The nanobody covered a patch of a sulfur carrier protein from Actinomycetota where strands meet loops. Hydrophobic side chains lay across the middle of this surface, with arginines and polar loop residues beside them and the target's C-terminal tail leading away from one side.

Target sequence: MKVRLRNPDRIVEVDGPAQVSDMLAQLDINPETVLVIHDNTLVTAKAMLPADAEVEIRPVISGGSHG

Starting nanobody: DVQLVESGGGLVQAGGSLRLSCAASGFAVSSDDMYWGRQAPGKGREWVSGIDGDGGRPAYASSVKGRFTISRDNAKNTLYLQMNNLKPEDTALYYCVKIEYDEDSTDPLGEPTTYWGQGTQVTVSS

Backbone model:
């Protein structure tokens, strides 16, 4: 699946299908710090993403370290 | 000088409708990603809907998709949430949220600046 990230705006590939939580774990992203958007849906950590998914991850709070 | 002022909440019977408004000042509602979030009593916050600044593309939580519609009026600098077919589970304090990113940040996730309104209460009785 293709995962669009911000800062910088980039696309990374993650093997799927996978749950949102598993996809975020592969990217070392704390699920509490981001929104995940798939198919115009704000998806939860339990949602399944197909192998051909195109997702966007948007940070909404700082990732735990300052700076 | 960013301000977000929500209004339009109230008490409504199940199956009813409400339209929430978020009057914005200090920025243009078309320039940044904006969201509606909510928090039910004794529960954590959840994201309800969002609209991106550049494309105006909406997104919705699956629990509200088909019932809620996010929109904005750039001339009035106002974000809206039209809520139809309301259910008791929709009872919450609803927040207007603005998120901006530093394009020059070197942090892979960035350091977003997040602005929250004070919220407007929606109560759905059965």
């Amino acid at each position: 699946m293709k995962v669009r990230l911000r800062n910088p705006d980039r696309i990374v590939e993650v093997d799927g299908p996978a749950q949102v939580s598993d996809m975020l774990a592969q990217l070392d992203i704390n699920p509490e710090t981001v929104l995940v958007i798939h198919d115009n849906t704000l998806v939860t950590a339990k949602a399944m993403l197909p192998a051909d998914a195109e997702v966007e991850i948007r940070p909404v709070i700082s990732g735990g370290s300052h700076g | 000088d960013v301000q977000l002022v929500e209004s339009g909440g109230g008490l409504v019977q199940a199956g009813g409708s409400l339209r929430l408004s978020c009057a914005a000042s200090g920025f243009a509602v078309s320039s940044d990603d904006m969201y509606w979030g909510r928090q039910a009593p004794g529960k954590g916050r959840e994201w309800v809907s969002g609209i991106d600044g550049d494309g105006g593309r909406p997104a919705y939580a699956s629990s509200v998709k088909g019932r809620f519609t996010i929109s904005r009026d750039n001339a009035k600098n106002t974000l809206y949430l039209q809520m139809n077919n309301l259910k008791p589970e929709d009872t919450a304090l609803y927040y207007c949220v603005k998120i901006e990113y530093d394009e020059d940040s070197t942090d892979p996730l960035g350091e977003p600046t997040t602005y929250w309104g004070q919220g407007t209460q929606v109560t759905v009785s059965s």

Residues are numbered sequentially along each chain, without an antibody numbering scheme. All structures and outcomes described here were computed, and none was measured in the laboratory.

In the starting model, the binder's D33 in CDR1 formed salt bridges with target R6 and R58, while binder Y35 and W47 rested against target L35. The binder's A59 in CDR2 sat among target I37, N40 and L42, and CDR3 ran along the target's R6 loop and its P59 to I61 stretch. This design was the first lead, and each variant was made from the current lead and compared with it.

The first variant changed T to S at position 106 and P to D at position 108, both in CDR3, and was predicted to be tolerated. Neither side chain at 106 held a steady contact. The proline's backbone hydrogen bond to target R10 gave way to a glancing approach by the aspartate, while binder L109 picked up target L5. With no net benefit, the starting design stayed the lead.

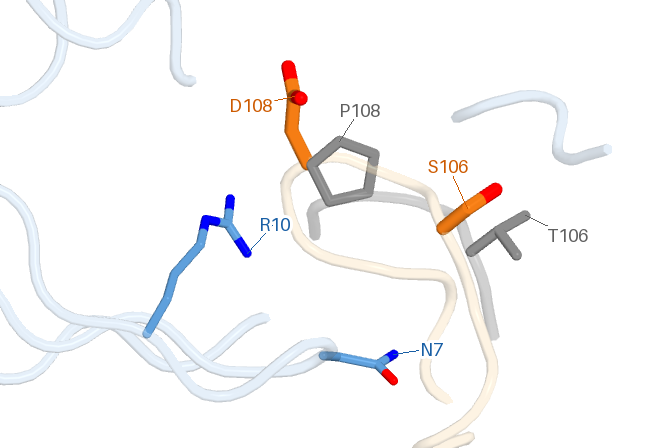
P to D at position 108 and T to S at position 106 near target N7 and R10, with old side chains gray, new ones orange and target residues blue, as in all close-ups. The close-ups each come from a single predicted structure, whose polar contacts are dashed; the text goes by what most predictions agree on, which may be fewer bonds.

With D to F at position 52 in CDR2 and G to I at position 110 in CDR3, the modelled interface improved. The aspartate had formed a salt bridge with target R58, whereas the phenylalanine lay against both R58 and I37. An aromatic ring can cover an aliphatic side chain and an arginine's flat face together, which may suit this spot. Binder I110 also gained a backbone hydrogen bond to target N7, so the credit could not be divided. This variant became the current lead.

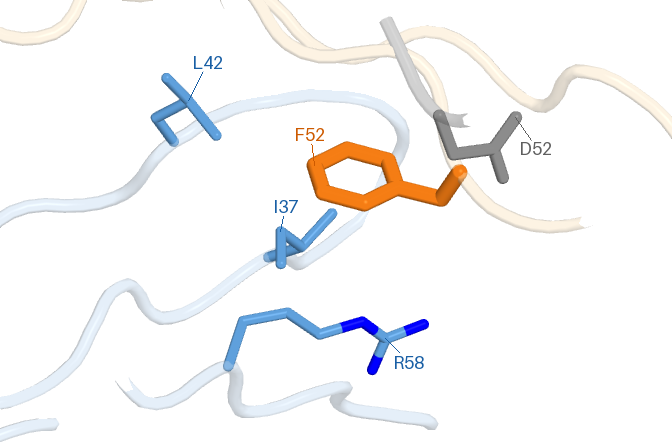
D to F at position 52, with target I37, L42 and R58.

Next came A to Q at position 59 in CDR2, with E to Q at position 103 and P to R at position 112 in CDR3. The predicted loss was large, and no reliable pose emerged. In the lead, the alanine had nestled among target I37, N40 and L42, the glutamate had paired with target R6, and the proline had touched target P59 and V60. Crowding, lost charge or an arginine on a hydrophobic surface could each have contributed.

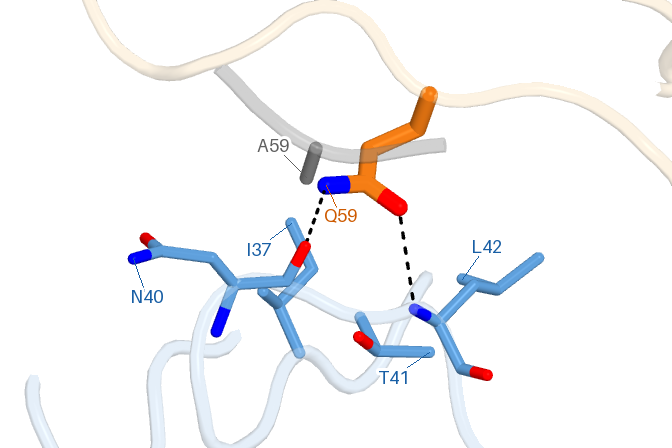
A to Q at position 59, with target I37, N40, T41 and L42.

Changing F back to D at position 52, together with P to T at position 58 in CDR2, gave lower predicted affinity. The salt bridge with target R58 returned, but position 52 no longer covered target I37. Both residues at binder position 58 only grazed target N40. This suggested that the ring was worth more than the charge pair, although the threonine might also have altered the loop.

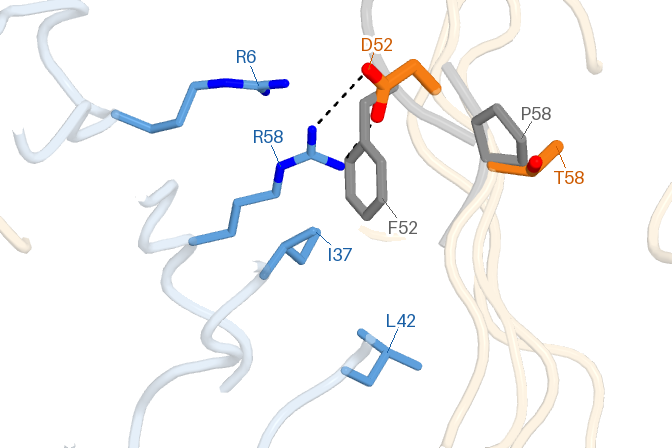
F to D at position 52 and P to T at position 58, with target R6, I37, L42 and R58.

The pairing of P to K at position 58 and D to E at position 107 in CDR3 was predicted to be harmful. Both positions stayed at the fringe of the interface, so their own contacts explained little. Elsewhere, binder A59 lost target I37 and binder T114 lost target I61, perhaps through a change in loop shape.

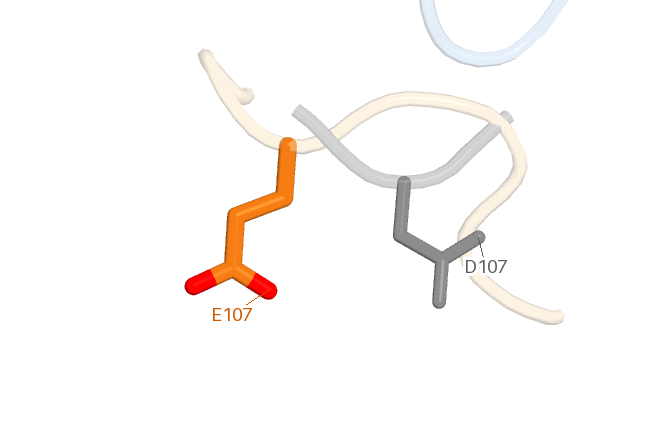
D to E at position 107, with no target residue close enough to be drawn.

Another variant combined R to N at position 57 in CDR2 with Y to S at position 101 and P to M at position 112 in CDR3, and the modelled interface deteriorated. The tyrosine had spanned target R6, N7, R58 and P59 and hydrogen-bonded to the P59 backbone, while the serine held nothing steadily. The asparagine gave up a salt bridge with target E56, the methionine traded target V60 for I61, and the pose shifted. Losing the ring's broad coverage was a plausible cause.

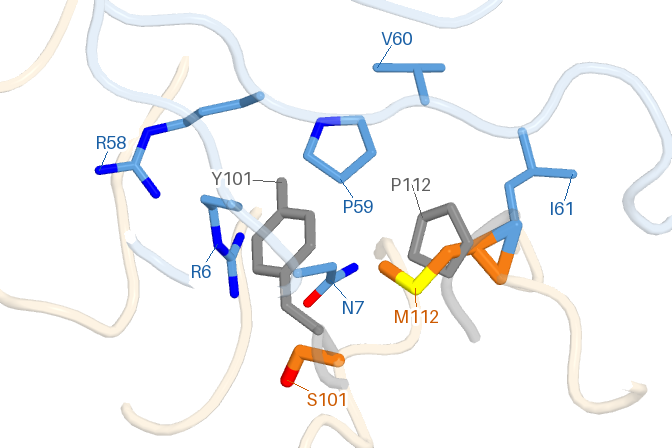
P to M at position 112 and Y to S at position 101, with target R6, N7 and R58 through I61.

Substituting Y to P at position 101 and L to I at position 109 brought a predicted loss. The proline kept only target P59 from the tyrosine's partners, and the isoleucine lost the leucine's contact with target I29. As the pose moved, binder D33 let go of target R6. Binder D54 formed salt bridges with target R6 and R58, but these apparently did not compensate.

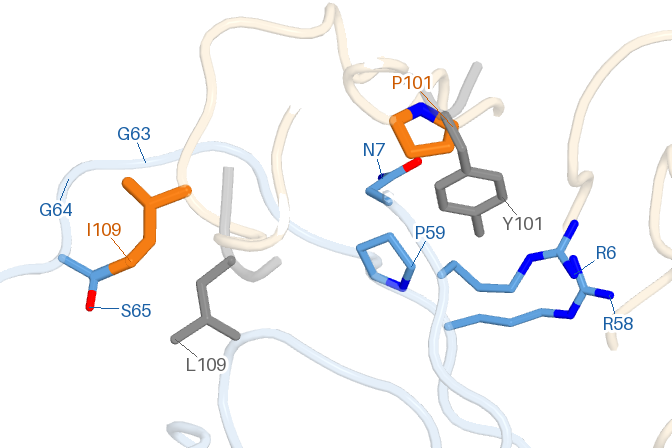
Y to P at position 101 and L to I at position 109, with target R6, N7, R58, P59 and G63 through S65.

The combination of Y to R at position 35 in CDR1, P to T at position 58 and Y to R at position 101 was predicted to be severely damaging. The model could not place the binder with confidence. One tyrosine had covered target L35 and the other had lain against target R6 and R58, so the arginines probably brought positive charge to both a hydrophobic spot and an already positive one.

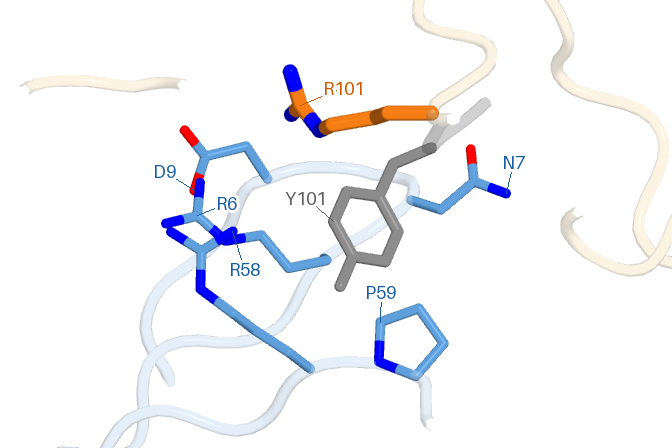
Y to R at position 101, with target R6, N7, D9, R58 and P59.

After D to W at position 33 in CDR1, along with D to W at position 102 and E to R at position 103 in CDR3, predicted affinity was far lower. No dependable pose remained. Binder D33 had paired with target R6 and R58, E103 with R6, and the backbone of D102 had bonded to target N7. Stripping acids from beside the target's arginines, while adding bulk and a positive charge, was a likely explanation.

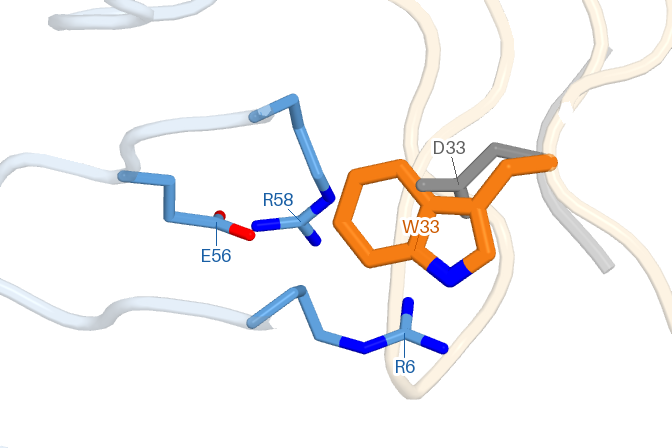
D to W at position 33, with the variant laid onto the earlier design's pose near target R6, E56 and R58.

A variant carrying F to N at position 52 and P to A at position 108 was predicted to be harmful. The asparagine hydrogen-bonded to target R58 but left I37 uncovered, and the alanine lost the proline's contact with target R10. As with aspartate, a small polar side chain at 52 seemed a poorer match than the ring, though again it was not tested alone.

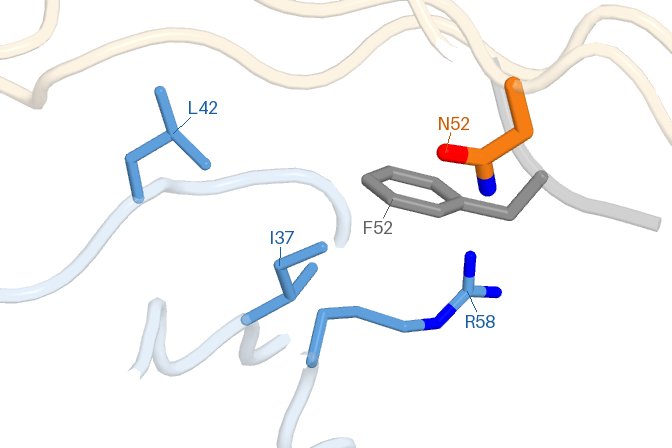
F to N at position 52, with target I37, L42 and R58.

In CDR3, E to D at position 103, E to N at position 111 and P to V at position 112 together produced a predicted gain. The pose shifted, and the shorter acid lost the glutamate's hold on the target's R6 loop. The asparagine exchanged contact with target I61 for a hydrogen bond to S62, and the valine touched target P59, I61 and S62, where the proline had touched P59 and V60. Binder T114 also bonded to the V60 backbone, so a better fit along the tail may have outweighed the loss. All three substitutions passed into the new lead.

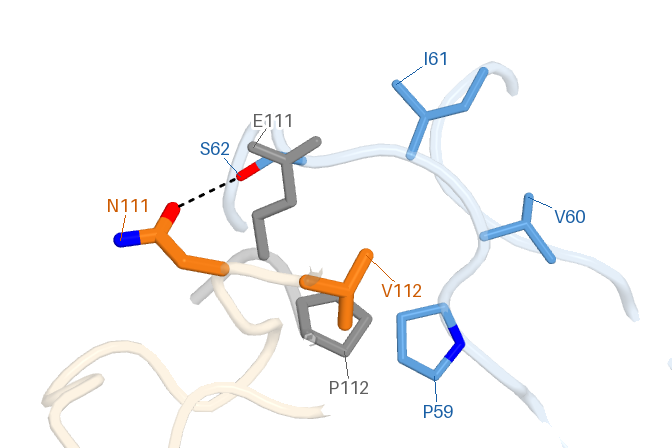
P to V at position 112 and E to N at position 111, with target P59 through S62.

When D to Q at position 54 in CDR2 was joined by P to W at position 108, the modelled interface deteriorated. In the current lead, the aspartate had formed salt bridges with target R6 and R58, which the neutral glutamine could not keep. The tryptophan lay against target L5, R6 and N7, far more contact than the proline had made, yet the added surface brought no net benefit.

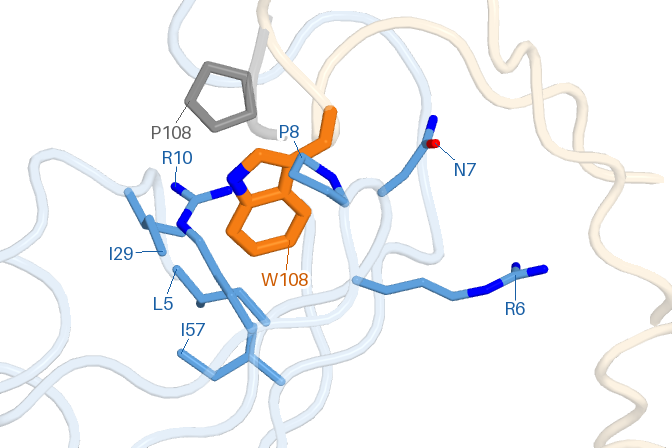
P to W at position 108, with target L5 through P8, R10, I29 and I57.

The substitutions A to E at position 59 and Y to W at position 101 led to a large predicted loss and no trustworthy pose. The glutamate put size and charge where alanine had fitted against target I37, N40 and L42. The tryptophan was aromatic but may have been too bulky for the tyrosine's place among target R6, N7 and P59. Either could have been responsible.

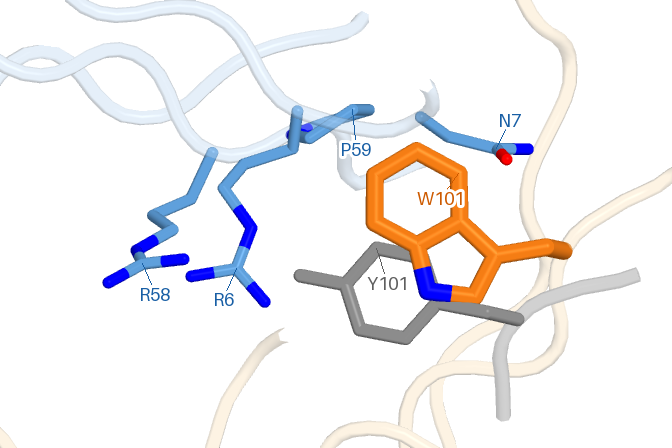
Y to W at position 101, with target R6, N7, R58 and P59.

With D to E at position 54, Y to S at position 101 and I to V at position 110, predicted affinity was lower. In a shifted pose, the glutamate kept none of the aspartate's salt bridges despite having the same charge. The serine hydrogen-bonded to target N7 but lost the ring's contacts with R6 and P59, and the valine only brushed P59, where isoleucine had rested against both N7 and P59.

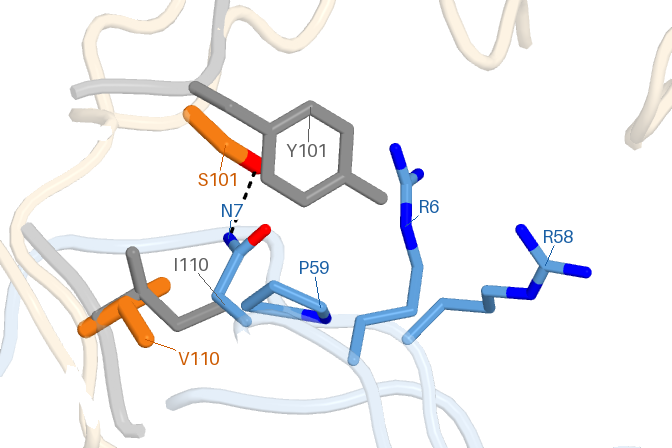
I to V at position 110 and Y to S at position 101, with target R6, N7, R58 and P59.

Within CDR2, G to Y at position 50, D to G at position 54 and A to V at position 59 were predicted to be highly damaging. The binder's placement became uncertain. The glycine and alanine had both sat near target L42, so enlarging them probably crowded that surface, while the substitution at 54 removed an acidic partner for target R6 and R58.

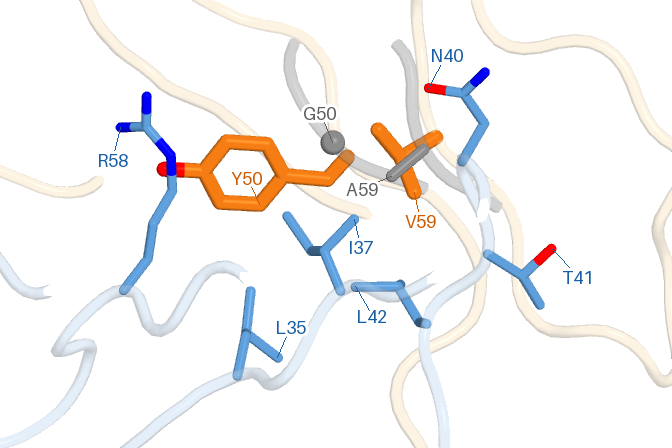
A to V at position 59 and G to Y at position 50, with target L35, I37, N40 through L42 and R58.

The pair G to P at position 53 in CDR2 and S to G at position 105 in CDR3 was predicted to be strongly advantageous. Neither position had held a steady contact before, and afterwards the glycine merely skimmed target P8. However, binder D103 now formed a salt bridge with target R6 and a hydrogen bond to the N7 backbone, while binder D102 released N7. The proline may have stiffened CDR2, and the glycine may have let CDR3 turn toward the target. This variant took over as the current lead.

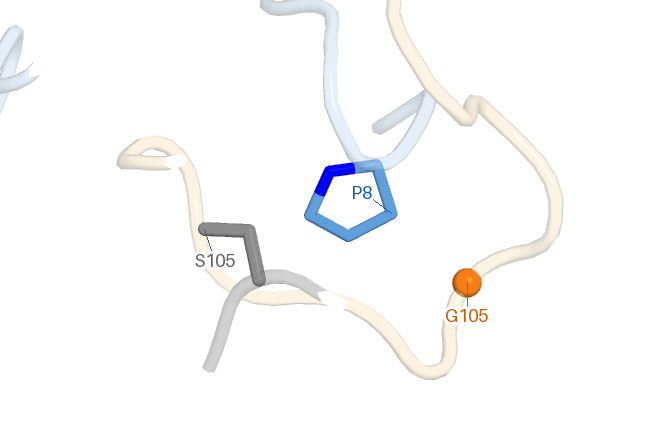
S to G at position 105 near target P8, with the old binder laid onto the new pose.

Introducing D to A at position 54 and G to F at position 105 resulted in a predicted loss. By now the aspartate only grazed target R4, so there was little direct contact to lose. The phenylalanine reached target N7, but binder D103 lost its bonds to R6 and N7. This fitted the idea that glycine at 105 helped position the nearby acid.

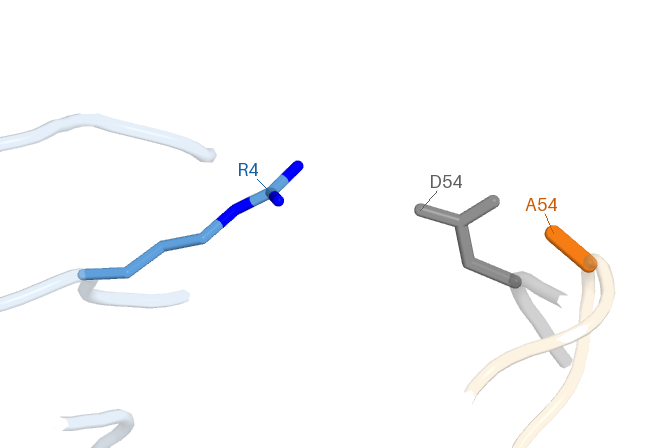
D to A at position 54, with target R4.

With I to G at position 110 and V to P at position 112, both restoring starting residues, the modelled interface deteriorated sharply. Isoleucine and glycine each made only marginal contact. The proline still lay along target P59 to S62 but lacked the valine's backbone hydrogen bond to S62, and binder D103 lost its bond to the N7 backbone. These modest differences did not fully explain so large a drop, and a change in CDR3 shape may have contributed.

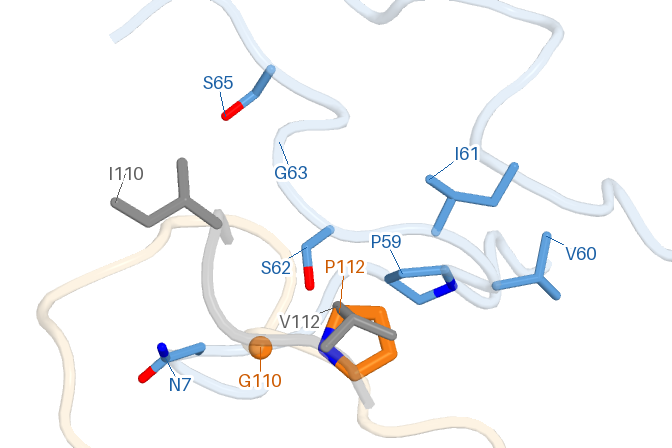
V to P at position 112 and I to G at position 110, with target N7, P59 through G63 and S65.

The best design overall was the lead that had gained P53 and G105, and it also carried F52, D103, I110, N111 and V112. Its modelled interface was confident and far better than that of the starting design.

Final nanobody: DVQLVESGGGLVQAGGSLRLSCAASGFAVSSDDMYWGRQAPGKGREWVSGIFPDGGRPAYASSVKGRFTISRDNAKNTLYLQMNNLKPEDTALYYCVKIEYDDDGTDPLINVTTYWGQGTQVTVSS

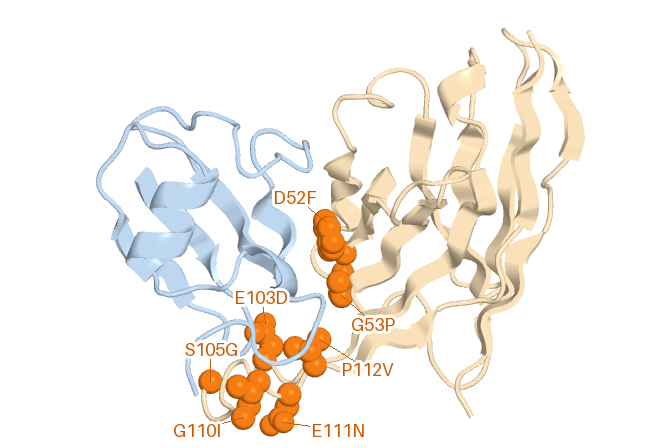
The whole final complex, with the target pale blue, the binder pale orange and side chains that differ from the start as orange spheres.

Because substitutions always came in groups, the preferences at single positions remained inferences. The predictions favored hydrophobic cover for the middle of the site: binder Y35 and W47 over target L35, W47 and I99 over target V60, and an aromatic ring at 52 across target I37 and R58. They favored a small residue at 59, where alanine sat beside binder Y60 and its backbone hydrogen bonds to target N40 and L42. Nearby, binder K65 bonded to target D39 and T41, though these framework positions were never varied.

Around the target's arginines, the predictions favored acids at binder positions 33 and 103, facing R58 and R6 respectively, and tyrosine at 101 against target R6, N7 and P59. Along the tail they favored valine at 112, with a backbone hydrogen bond to target S62, accompanied by I110, N111 and T114. Proline at 53 and glycine at 105 were favored as a pair, probably for the loop shapes they allowed. The changes to avoid, on these predictions, were enlarging positions 50 or 59, replacing Y101, putting a small polar residue at 52, and bringing positive charge toward target R6 and R58.